Student: The target is a DUF4406 domain-containing protein from a Bacillota bacterium: MLVYLAHPVASDPVGNYQKAKRIAREIVNRYPEVVPVSPVLNFCYFHEPEERENIMRYCFRLLTKCEELWLTGQWWNSTGCLQEKQVAEESGIPVWIYNLPPVIGASCMEQSIKSGQNSAPIRLALED

The starting nanobody, numbered sequentially like the target, is: EVQLVESGGGLVQAGGSLRLSCVASGIIKREWEMAWYRQPPGNERDWVATIWHEFGRHADSVKGRFTVSRDNAKNTLYLQMNSLEPEDTATYYCWDIFIPIWGQGTLVTVSS

Modelled complex:
Amino acid sequence: MLVYLAHPVASDPVGNYQKAKRIAREIVNRYPEVVPVSPVLNFCYFHEPEERENIMRYCFRLLTKCEELWLTGQWWNSTGCLQEKQVAEESGIPVWIYNLPPVIGASCMEQSIKSGQNSAPIRLALED
Amino acid sequence: EVQLVESGGGLVQAGGSLRLSCVASGIIKREWEMAWYRQPPGNERDWVATIWHEFGRHADSVKGRFTVSRDNAKNTLYLQMNSLEPEDTATYYCWDIFIPIWGQGTLVTVSS
């Protein structure tokens, strides 16, 4: 299942890149059927503010090829995330708010059988 | 708006059984991760059990006594609790990976 991971960028470009990377890694570790598409990770080669309109055009085209949109991070404070949410709704793409498991009681479904090792998956704490 | 509502708690003698329910109102993503957590009086919220698709996992402290299950047609998560011990006394909470809020919980009290 191809899932578009919307995540803020502009408020903290370096910090948001690291958060987006951690979230994508946790999703891949938890859900074998998910192939995450992170525009934050995919378009990190753009650097200039004047490139934003082109980046958003690429993001919308990429989003319309995904089966679902998952809203991550402080998406409600991000103009880009809100635009992606609107495009998804207008395109009939299901939108879900991704709510990381509580840090105290971590869930780890099934992966220990395949690894033969007792290892916990990487956990990400997503702050509002 | 989507909400989670827990029920089925109460007072029970040690060795007894209870079945907790959690009903999700509104549109949910079926077959995805849901869980039970519990908060003993004066303590932190602890993980109890998780279900994803048909696969359940349980904390070591409840393994063999508690069983997580769900009915996707009713948007309902269950926790069957057998052989209850006083240490199981807590407020039990339902959780869903796509619902960003907790319910009010349901209190379970196990007396000696």
């Amino acid at each position: 299942m191809l899932v578009y991971l919307a995540h803020p960028v502009a408020s903290d470009p370096v910090g948001n890149y690291q958060k987006a990377k951690r979230i994508a890694r946790e999703i891949v570790n938890r859900y074998p059927e998910v192939v995450p598409v992170s525009p934050v990770l995919n378009f990190c080669y753009f650097h200039e503010p004047e490139e934003r309109e082109n980046i958003m055009r690429y993001c919308f085209r990429l989003l319309t090829k995904c089966e679902e949109l998952w809203l991550t991070g402080q998406w409600w404070n991000s103009t880009g995330c809100l635009q992606e949410k609107q495009v998804a709704e207008e395109s009939g793409i299901p939108v879900w708010i991704y709510n990381l498991p509580p840090v105290i009681g971590a869930s780890c479904m099934e992966q220990s059988i395949k690894s033969g090792q007792n290892s916990a998956p990487i956990r990400l704490a997503l702050e509002d | 708006e989507v909400q989670l509502v827990e029920s089925g708690g109460g007072l029970v003698q040690a060795g007894g059984s209870l079945r907790l329910s959690c009903v999700a109102s509104g549109i949910i993503k079926r077959e995805w991760e849901m869980a039970w957590y519990r908060q003993p009086p004066g303590n932190e919220r602890d993980w109890v059990a998780t279900i994803w698709h048909e696969f359940g996992r349980h904390a070591d402290s409840v393994k063999g006594r508690f069983t997580v299950s769900r009915d996707n047609a009713k948007n309902t998560l269950y926790l069957q609790m057998n052989s209850l011990e006083p240490e199981d006394t807590a407020t039990y909470y339902c959780w869903d990976i796509f619902i960003p809020i907790w319910g009010q919980g349901t209190l379970v009290t196990v007396s000696s």

Tutor: All structures here, and all verdicts on whether a change helps, harms or preserves binding, are computed rather than measured.

Student: What does E33T+D96H do to the nanobody?

Tutor: It is predicted to impair binding severely, and no reliable pose emerges. In the starting design, E33 in CDR1 forms a salt bridge with target R30 and a hydrogen bond to target Y31, while D96 in CDR3 makes a backbone hydrogen bond to target N99. Short, neutral threonine cannot keep the salt bridge, but either change could be responsible. The starting design remains the incumbent, our best so far.

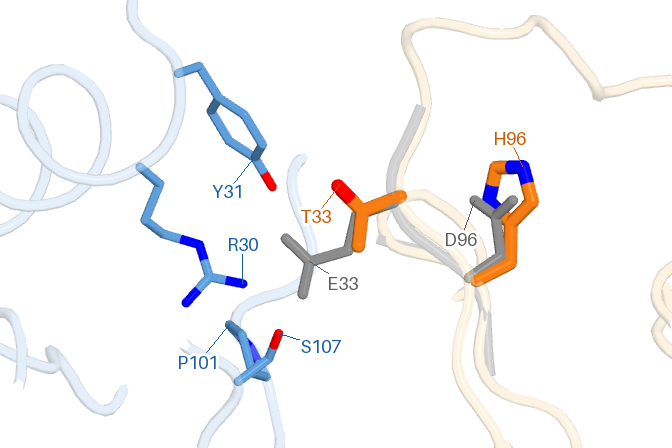
E33T+D96H overlaid on the incumbent's pose near target R30 and Y31, with old side chains gray, new ones orange and target residues blue. In every panel, a dashed line is a polar contact in that particular model; the description keeps to bonds found in a majority of the models.

Student: And R57L+I97Y?

Tutor: Predicted affinity falls sharply, with no dependable placement of the mutant. R57 in CDR2 only grazes target S112. The binder's I97 in CDR3 is more involved, lying against target Y98 and P101 and pairing backbone to backbone with target N99. That makes I97Y the likelier culprit, though this pair cannot establish it.

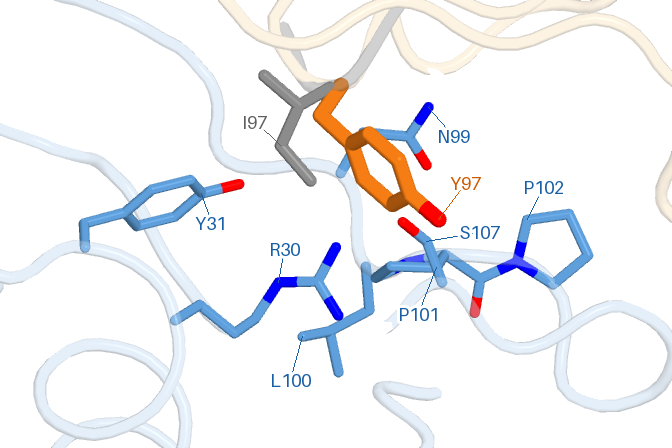
R57L+I97Y overlaid on the incumbent's pose, showing position 97 near target Y31, N99 and P101.

Student: What about I97Y alone?

Tutor: It too is predicted to bind far more weakly and lacks a trustworthy pose, so this change suffices for the loss. A broad, rigid ring may not fit where isoleucine sits while the backbone stays paired with target N99.

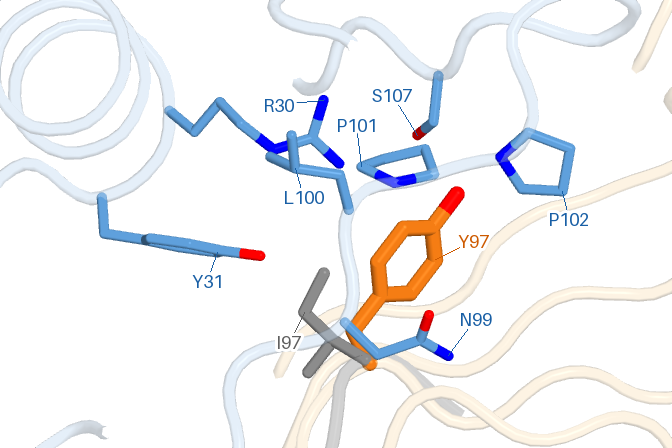
I97Y overlaid on the incumbent's pose near target Y31, N99 and P101.

Student: How does F55M fare?

Tutor: Predicted affinity is essentially unchanged. Neither phenylalanine nor methionine at this CDR2 position touches the target consistently, so the incumbent stays.

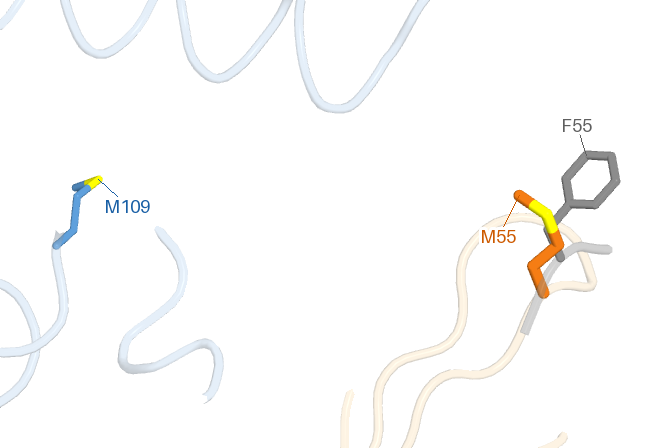
F55M with target M109.

Student: What happens with K29H+W52H?

Tutor: The modelled interface improves. In CDR1, K29 forms a salt bridge with target E68 and rests on target W96; H29 hydrogen-bonds to E68 instead and lies against both. In CDR2, W52 covers target Y31, P32 and E33, whereas the smaller H52 keeps the Y31 contact and hydrogen-bonds to that glutamate. Histidine offers both a flat face and polar nitrogens, which may suit these mixed aromatic and acidic patches.

The pose also shifts: binder I97 reaches target Y31, binder P100 meets target N99, and binder F98 leaves target Y98. The credit cannot be divided, and both histidines enter the new incumbent.

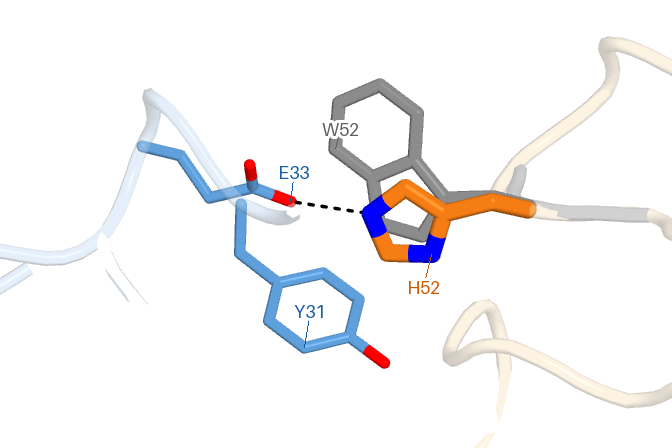
W52H beside target Y31 and E33, with the old binder overlaid on the new pose.

Student: What does I99T do on that background?

Tutor: By the model, it is much less likely to bind, and its position on the target is uncertain. The binder's I99 in CDR3 makes a backbone hydrogen bond to target N99, which threonine could make too, so the contacts don't explain the loss. The larger nonpolar side chain may help shape the loop.

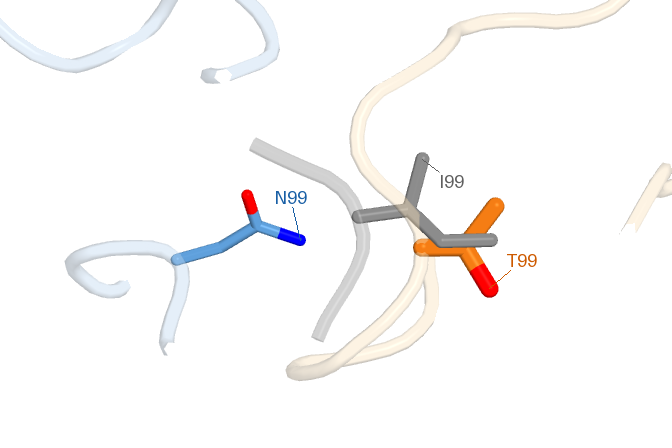
I99T with target N99.

Student: And F98D?

Tutor: Predicted affinity drops steeply, leaving no credible pose. F98 in CDR3 lies against target W70 and W96. Aspartate removes the ring and would bring a charge to those tryptophans, probably a poor exchange for aromatic packing.

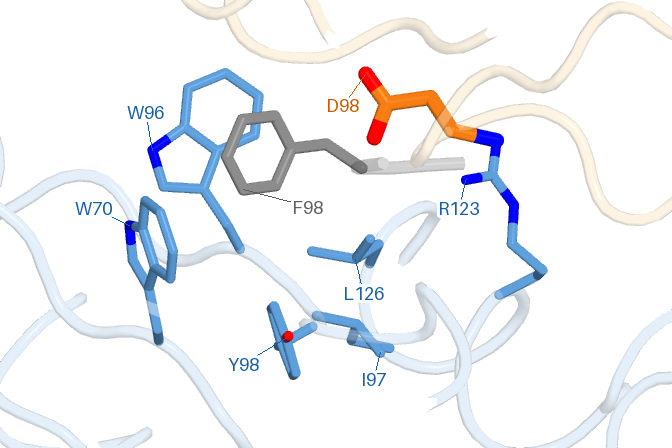
F98D with target W70, W96 and Y98.

Student: How about T50L?

Tutor: This mutant is predicted to bind more tightly. T50 in CDR2 has no consistent partner, while leucine reaches target L124. The longer nonpolar side chain plausibly adds a little hydrophobic packing. L50 joins the two histidines in the incumbent.

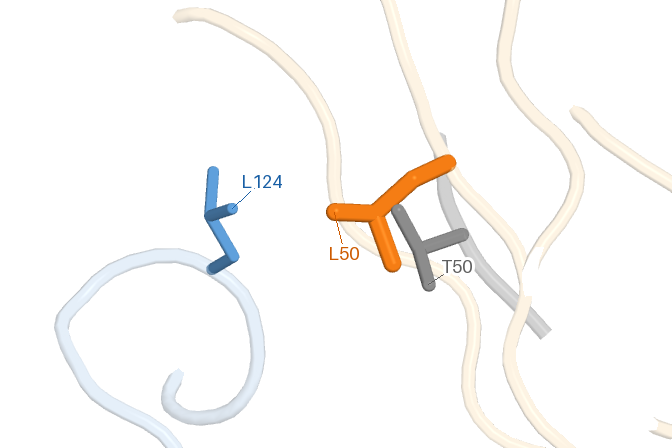
T50L with target L124.

Student: What comes of F55H?

Tutor: Modelled binding stays about level. Histidine, like phenylalanine and methionine, finds no lasting contact here, which suggests the position contributes little. F55 stays.

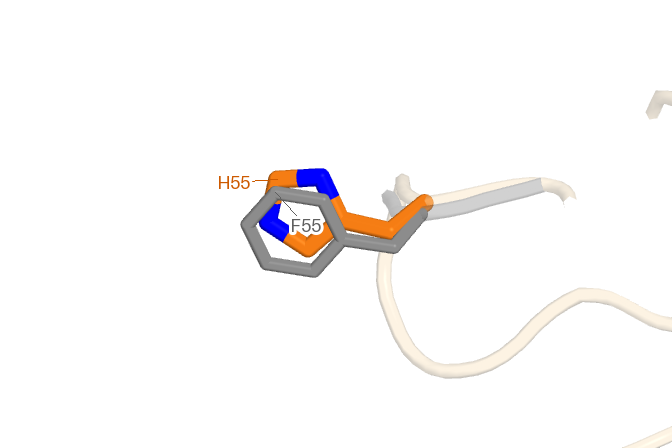
F55H, with the old binder overlaid on the new pose and no target residue close enough to draw.

Student: And H29Y+L50Y?

Tutor: The modelled interface deteriorates badly, and no convincing pose remains. The pair replaces both H29, with its hydrogen bond to target E68 and packing on target W96, and L50, which meets target L124. Tyrosine is bulkier than either and could be hard to accommodate at one site or both.

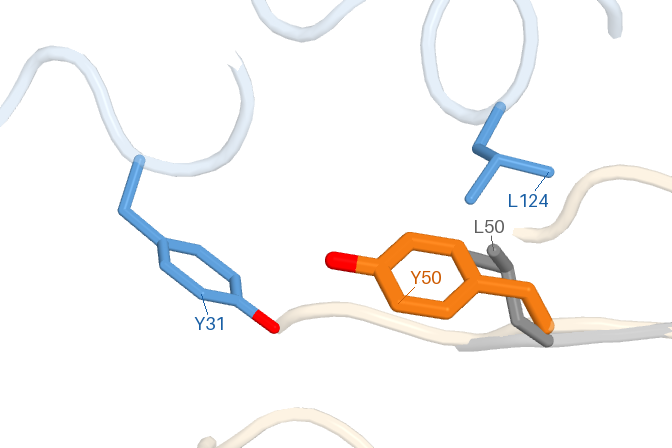
L50Y overlaid on the incumbent's pose near target Y31 and L124.

Student: What does I97M do?

Tutor: Predicted affinity rises. Methionine keeps isoleucine's contacts with target Y31 and Y98 and the backbone pairing with target N99, and it also reaches target W70. Elsewhere, binder H29 gains a hydrogen bond to target W96, and binder F98 returns to target Y98. A slim, flexible chain can apparently extend among these aromatic rings in a way that tyrosine, tried on the starting design, cannot. M97 is carried forward.

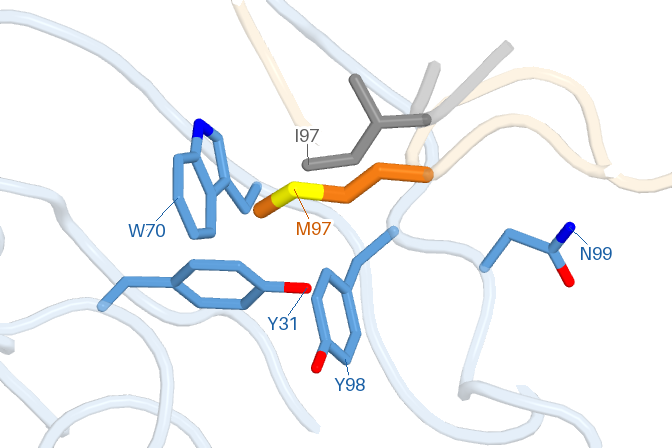
I97M among target Y31, W70, Y98 and N99.

Student: What about H29Y+L50D?

Tutor: It is predicted to bind more weakly. H29 hydrogen-bonds to target E68 and W96, but Y29 holds no stable contact. The pose shifts, and the binder's R30 takes over, forming a salt bridge with E68 and resting on W96. The binder's R57, meanwhile, comes close to the like charge of target R30.

At position 50, the incumbent's leucine now only brushes target R30, as does aspartate, so the earlier L124 contact is not a fixture. Both losing pairs with Y29 cast suspicion on it, but neither isolates it.

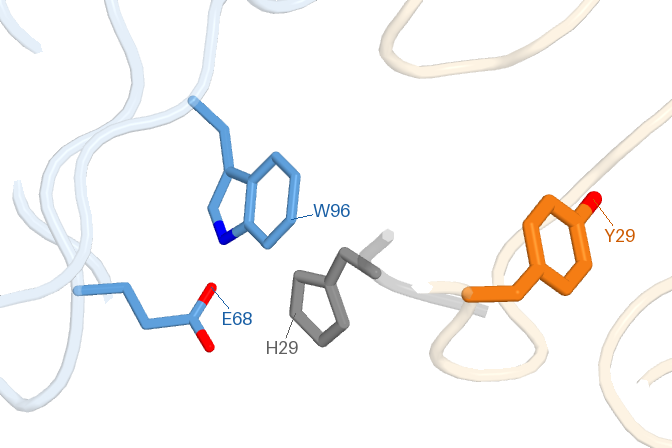
H29Y with target E68 and W96.

Student: How does H53Y turn out?

Tutor: The change is predicted to impair binding greatly, and the mutant has no well-defined pose. H53 in CDR2 hydrogen-bonds to target E33, alongside H52. Tyrosine can donate a hydrogen bond too, but its hydroxyl lies farther out, so the geometry may no longer match.

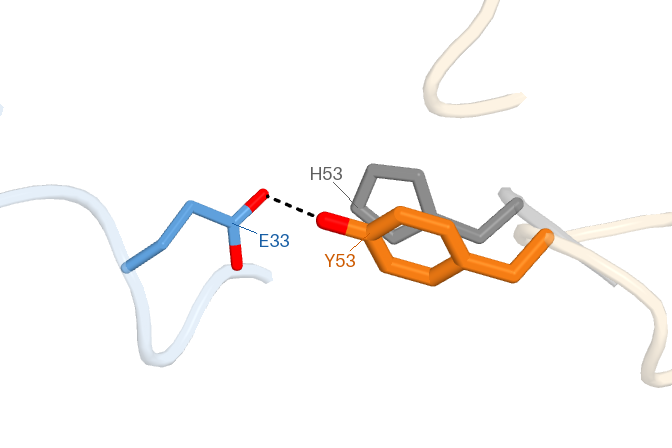
H53Y with target E33.

Student: And W32Y?

Tutor: Predicted affinity falls a long way. W32 in CDR1 spreads across target M1, Y31, E33, V34 and W70. Tyrosine keeps M1, V34 and W70 but loses Y31 and E33; the pose shifts, and binder H29 loses its hydrogen bond to target W96. A single ring seems too small to span this surface.

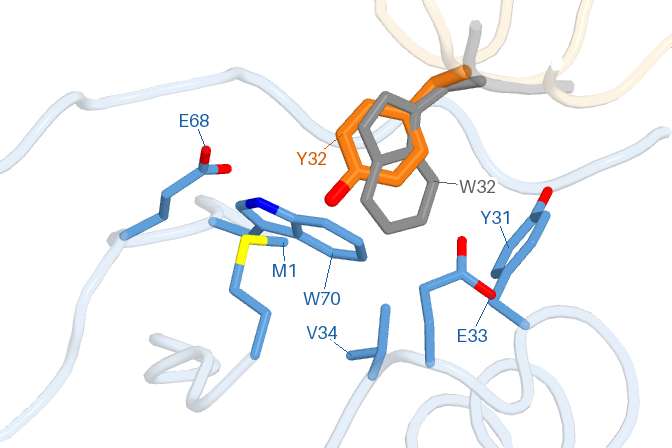
W32Y with target M1, Y31, E33, V34 and W70.

Student: What happens with R57I?

Tutor: The mutant is far less likely to bind, by the model, and cannot be placed with confidence. R57 has no persistent target contact in the incumbent, so the contacts offer no explanation.

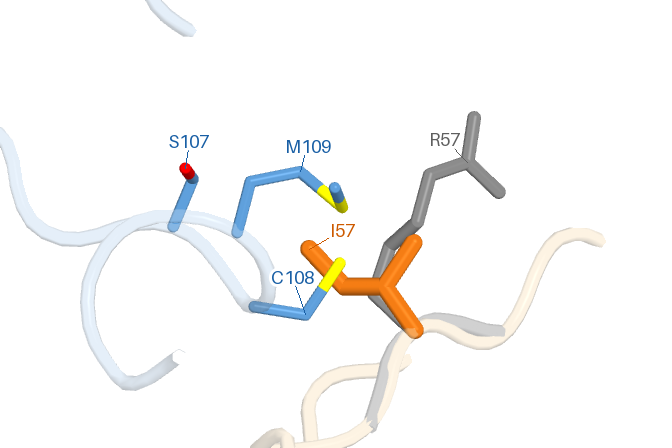
R57I overlaid on the incumbent's pose near target S107, C108 and M109.

Student: What does F98D do now that M97 is beside it?

Tutor: Again the modelled interface deteriorates severely, with no reliable pose. F98 now lies against target Y98 as well as W70 and W96, and a small carboxylate seems just as unsuited to this aromatic patch as before.

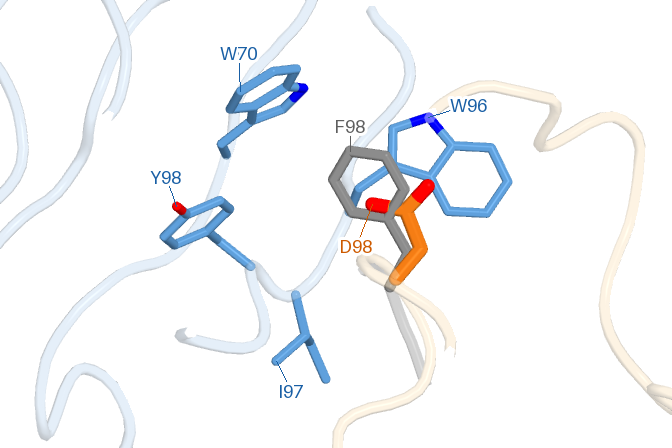
F98D overlaid on the incumbent's pose near target W70, W96 and Y98.

Student: And P100Q?

Tutor: It is predicted to bind much more weakly, and its pose is unresolved. P100 in CDR3 rests against target I97 and N99. Proline also restricts the backbone, so flexible, polar glutamine may cost both that packing and the loop's shape.

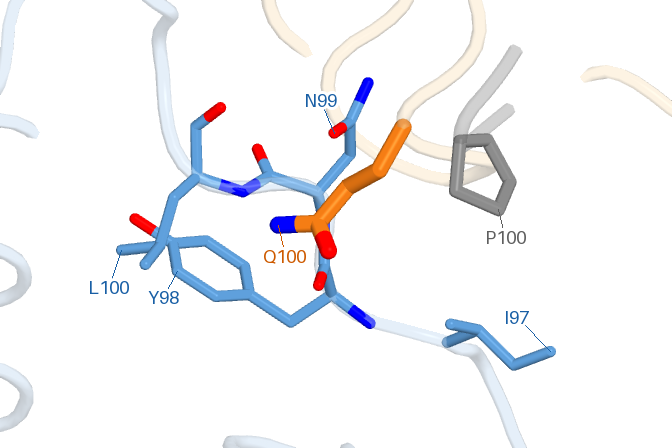
P100Q overlaid on the incumbent's pose near target I97 and N99.

Student: How about H58N+F98K?

Tutor: Predicted affinity plunges, and no firm pose is found. H58 in CDR2 has no regular target contact, whereas F98K puts a flexible, charged chain in place of the ring against target W70, W96 and Y98. I suspect F98K, but R57I shows that a position without contacts can matter, so H58N is not cleared.

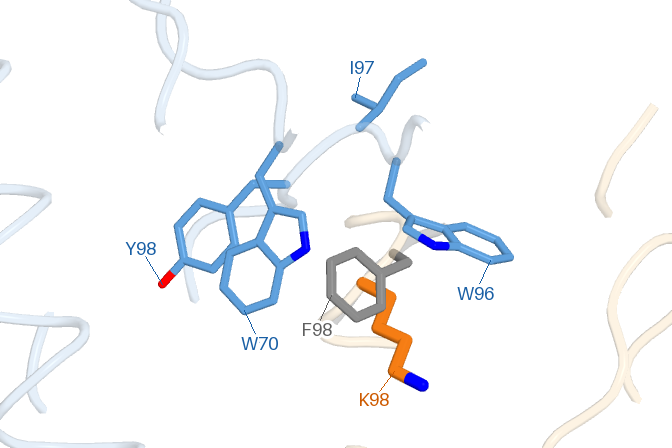
F98K overlaid on the incumbent's pose near target W70, W96 and Y98.

Student: And F98L?

Tutor: It is predicted to impair binding heavily, again without a dependable pose. Leucine is uncharged and hydrophobic, so avoiding charge is not enough. Together with the aspartate and lysine mutants, this suggests that target W70, W96 and Y98 need the size and flat face of an aromatic ring.

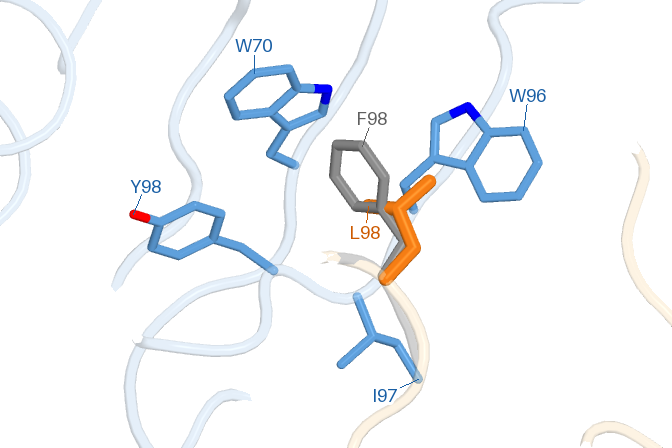
F98L overlaid on the incumbent's pose near target W70, W96 and Y98.

Student: Which design is best overall?

Tutor: The incumbent carrying K29H+T50L+W52H+I97M. It is predicted to bind far more tightly than the starting design, although confidence in its modelled interface is only moderate. Its sequence is: EVQLVESGGGLVQAGGSLRLSCVASGIIHREWEMAWYRQPPGNERDWVALIHHEFGRHADSVKGRFTVSRDNAKNTLYLQMNSLEPEDTATYYCWDMFIPIWGQGTLVTVSS

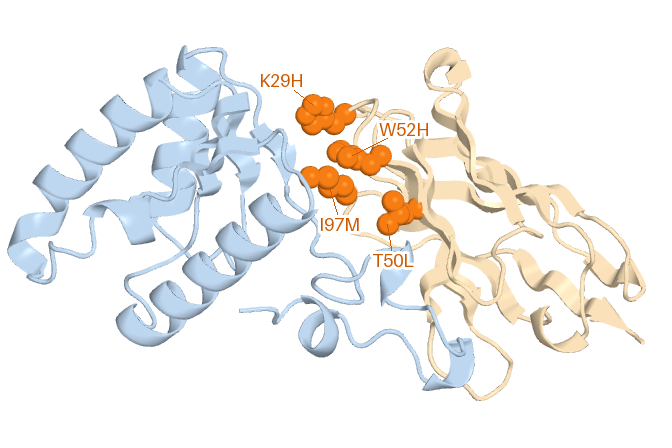
The final complex, with the target pale blue, the binder pale orange and side chains that differ from the start as orange spheres.

Student: So what does this target want from a binder?

Tutor: The predictions favor close packing on its aromatic residues Y31, W70, W96 and Y98. On the binder, that means a broad tryptophan at 32, a flexible methionine at 97 and a phenylalanine at 98. CDR3 also makes backbone hydrogen bonds to target N99 through positions 96, 97 and 99, with I99 and P100 worth keeping. Binder W95 and the framework's Y37 and W102 rest on target P102, though they go untested.

For the polar contacts, the predictions favor histidine at 29 facing target E68 and W96, histidines at 52 and 53 facing target E33, and the binder's own E33 opposite target R30. The evidence for 29, 52 and 33 comes only from paired changes. Leucine is preferred to threonine at 50 despite lacking a lasting partner, and 55 tolerates both alternatives tried.

They argue against tyrosine at 32, 53 or 97, and possibly 29, against giving up the ring at 98, and against polar replacements at 99 or 100. R57 is also best retained, even though no contact shows why.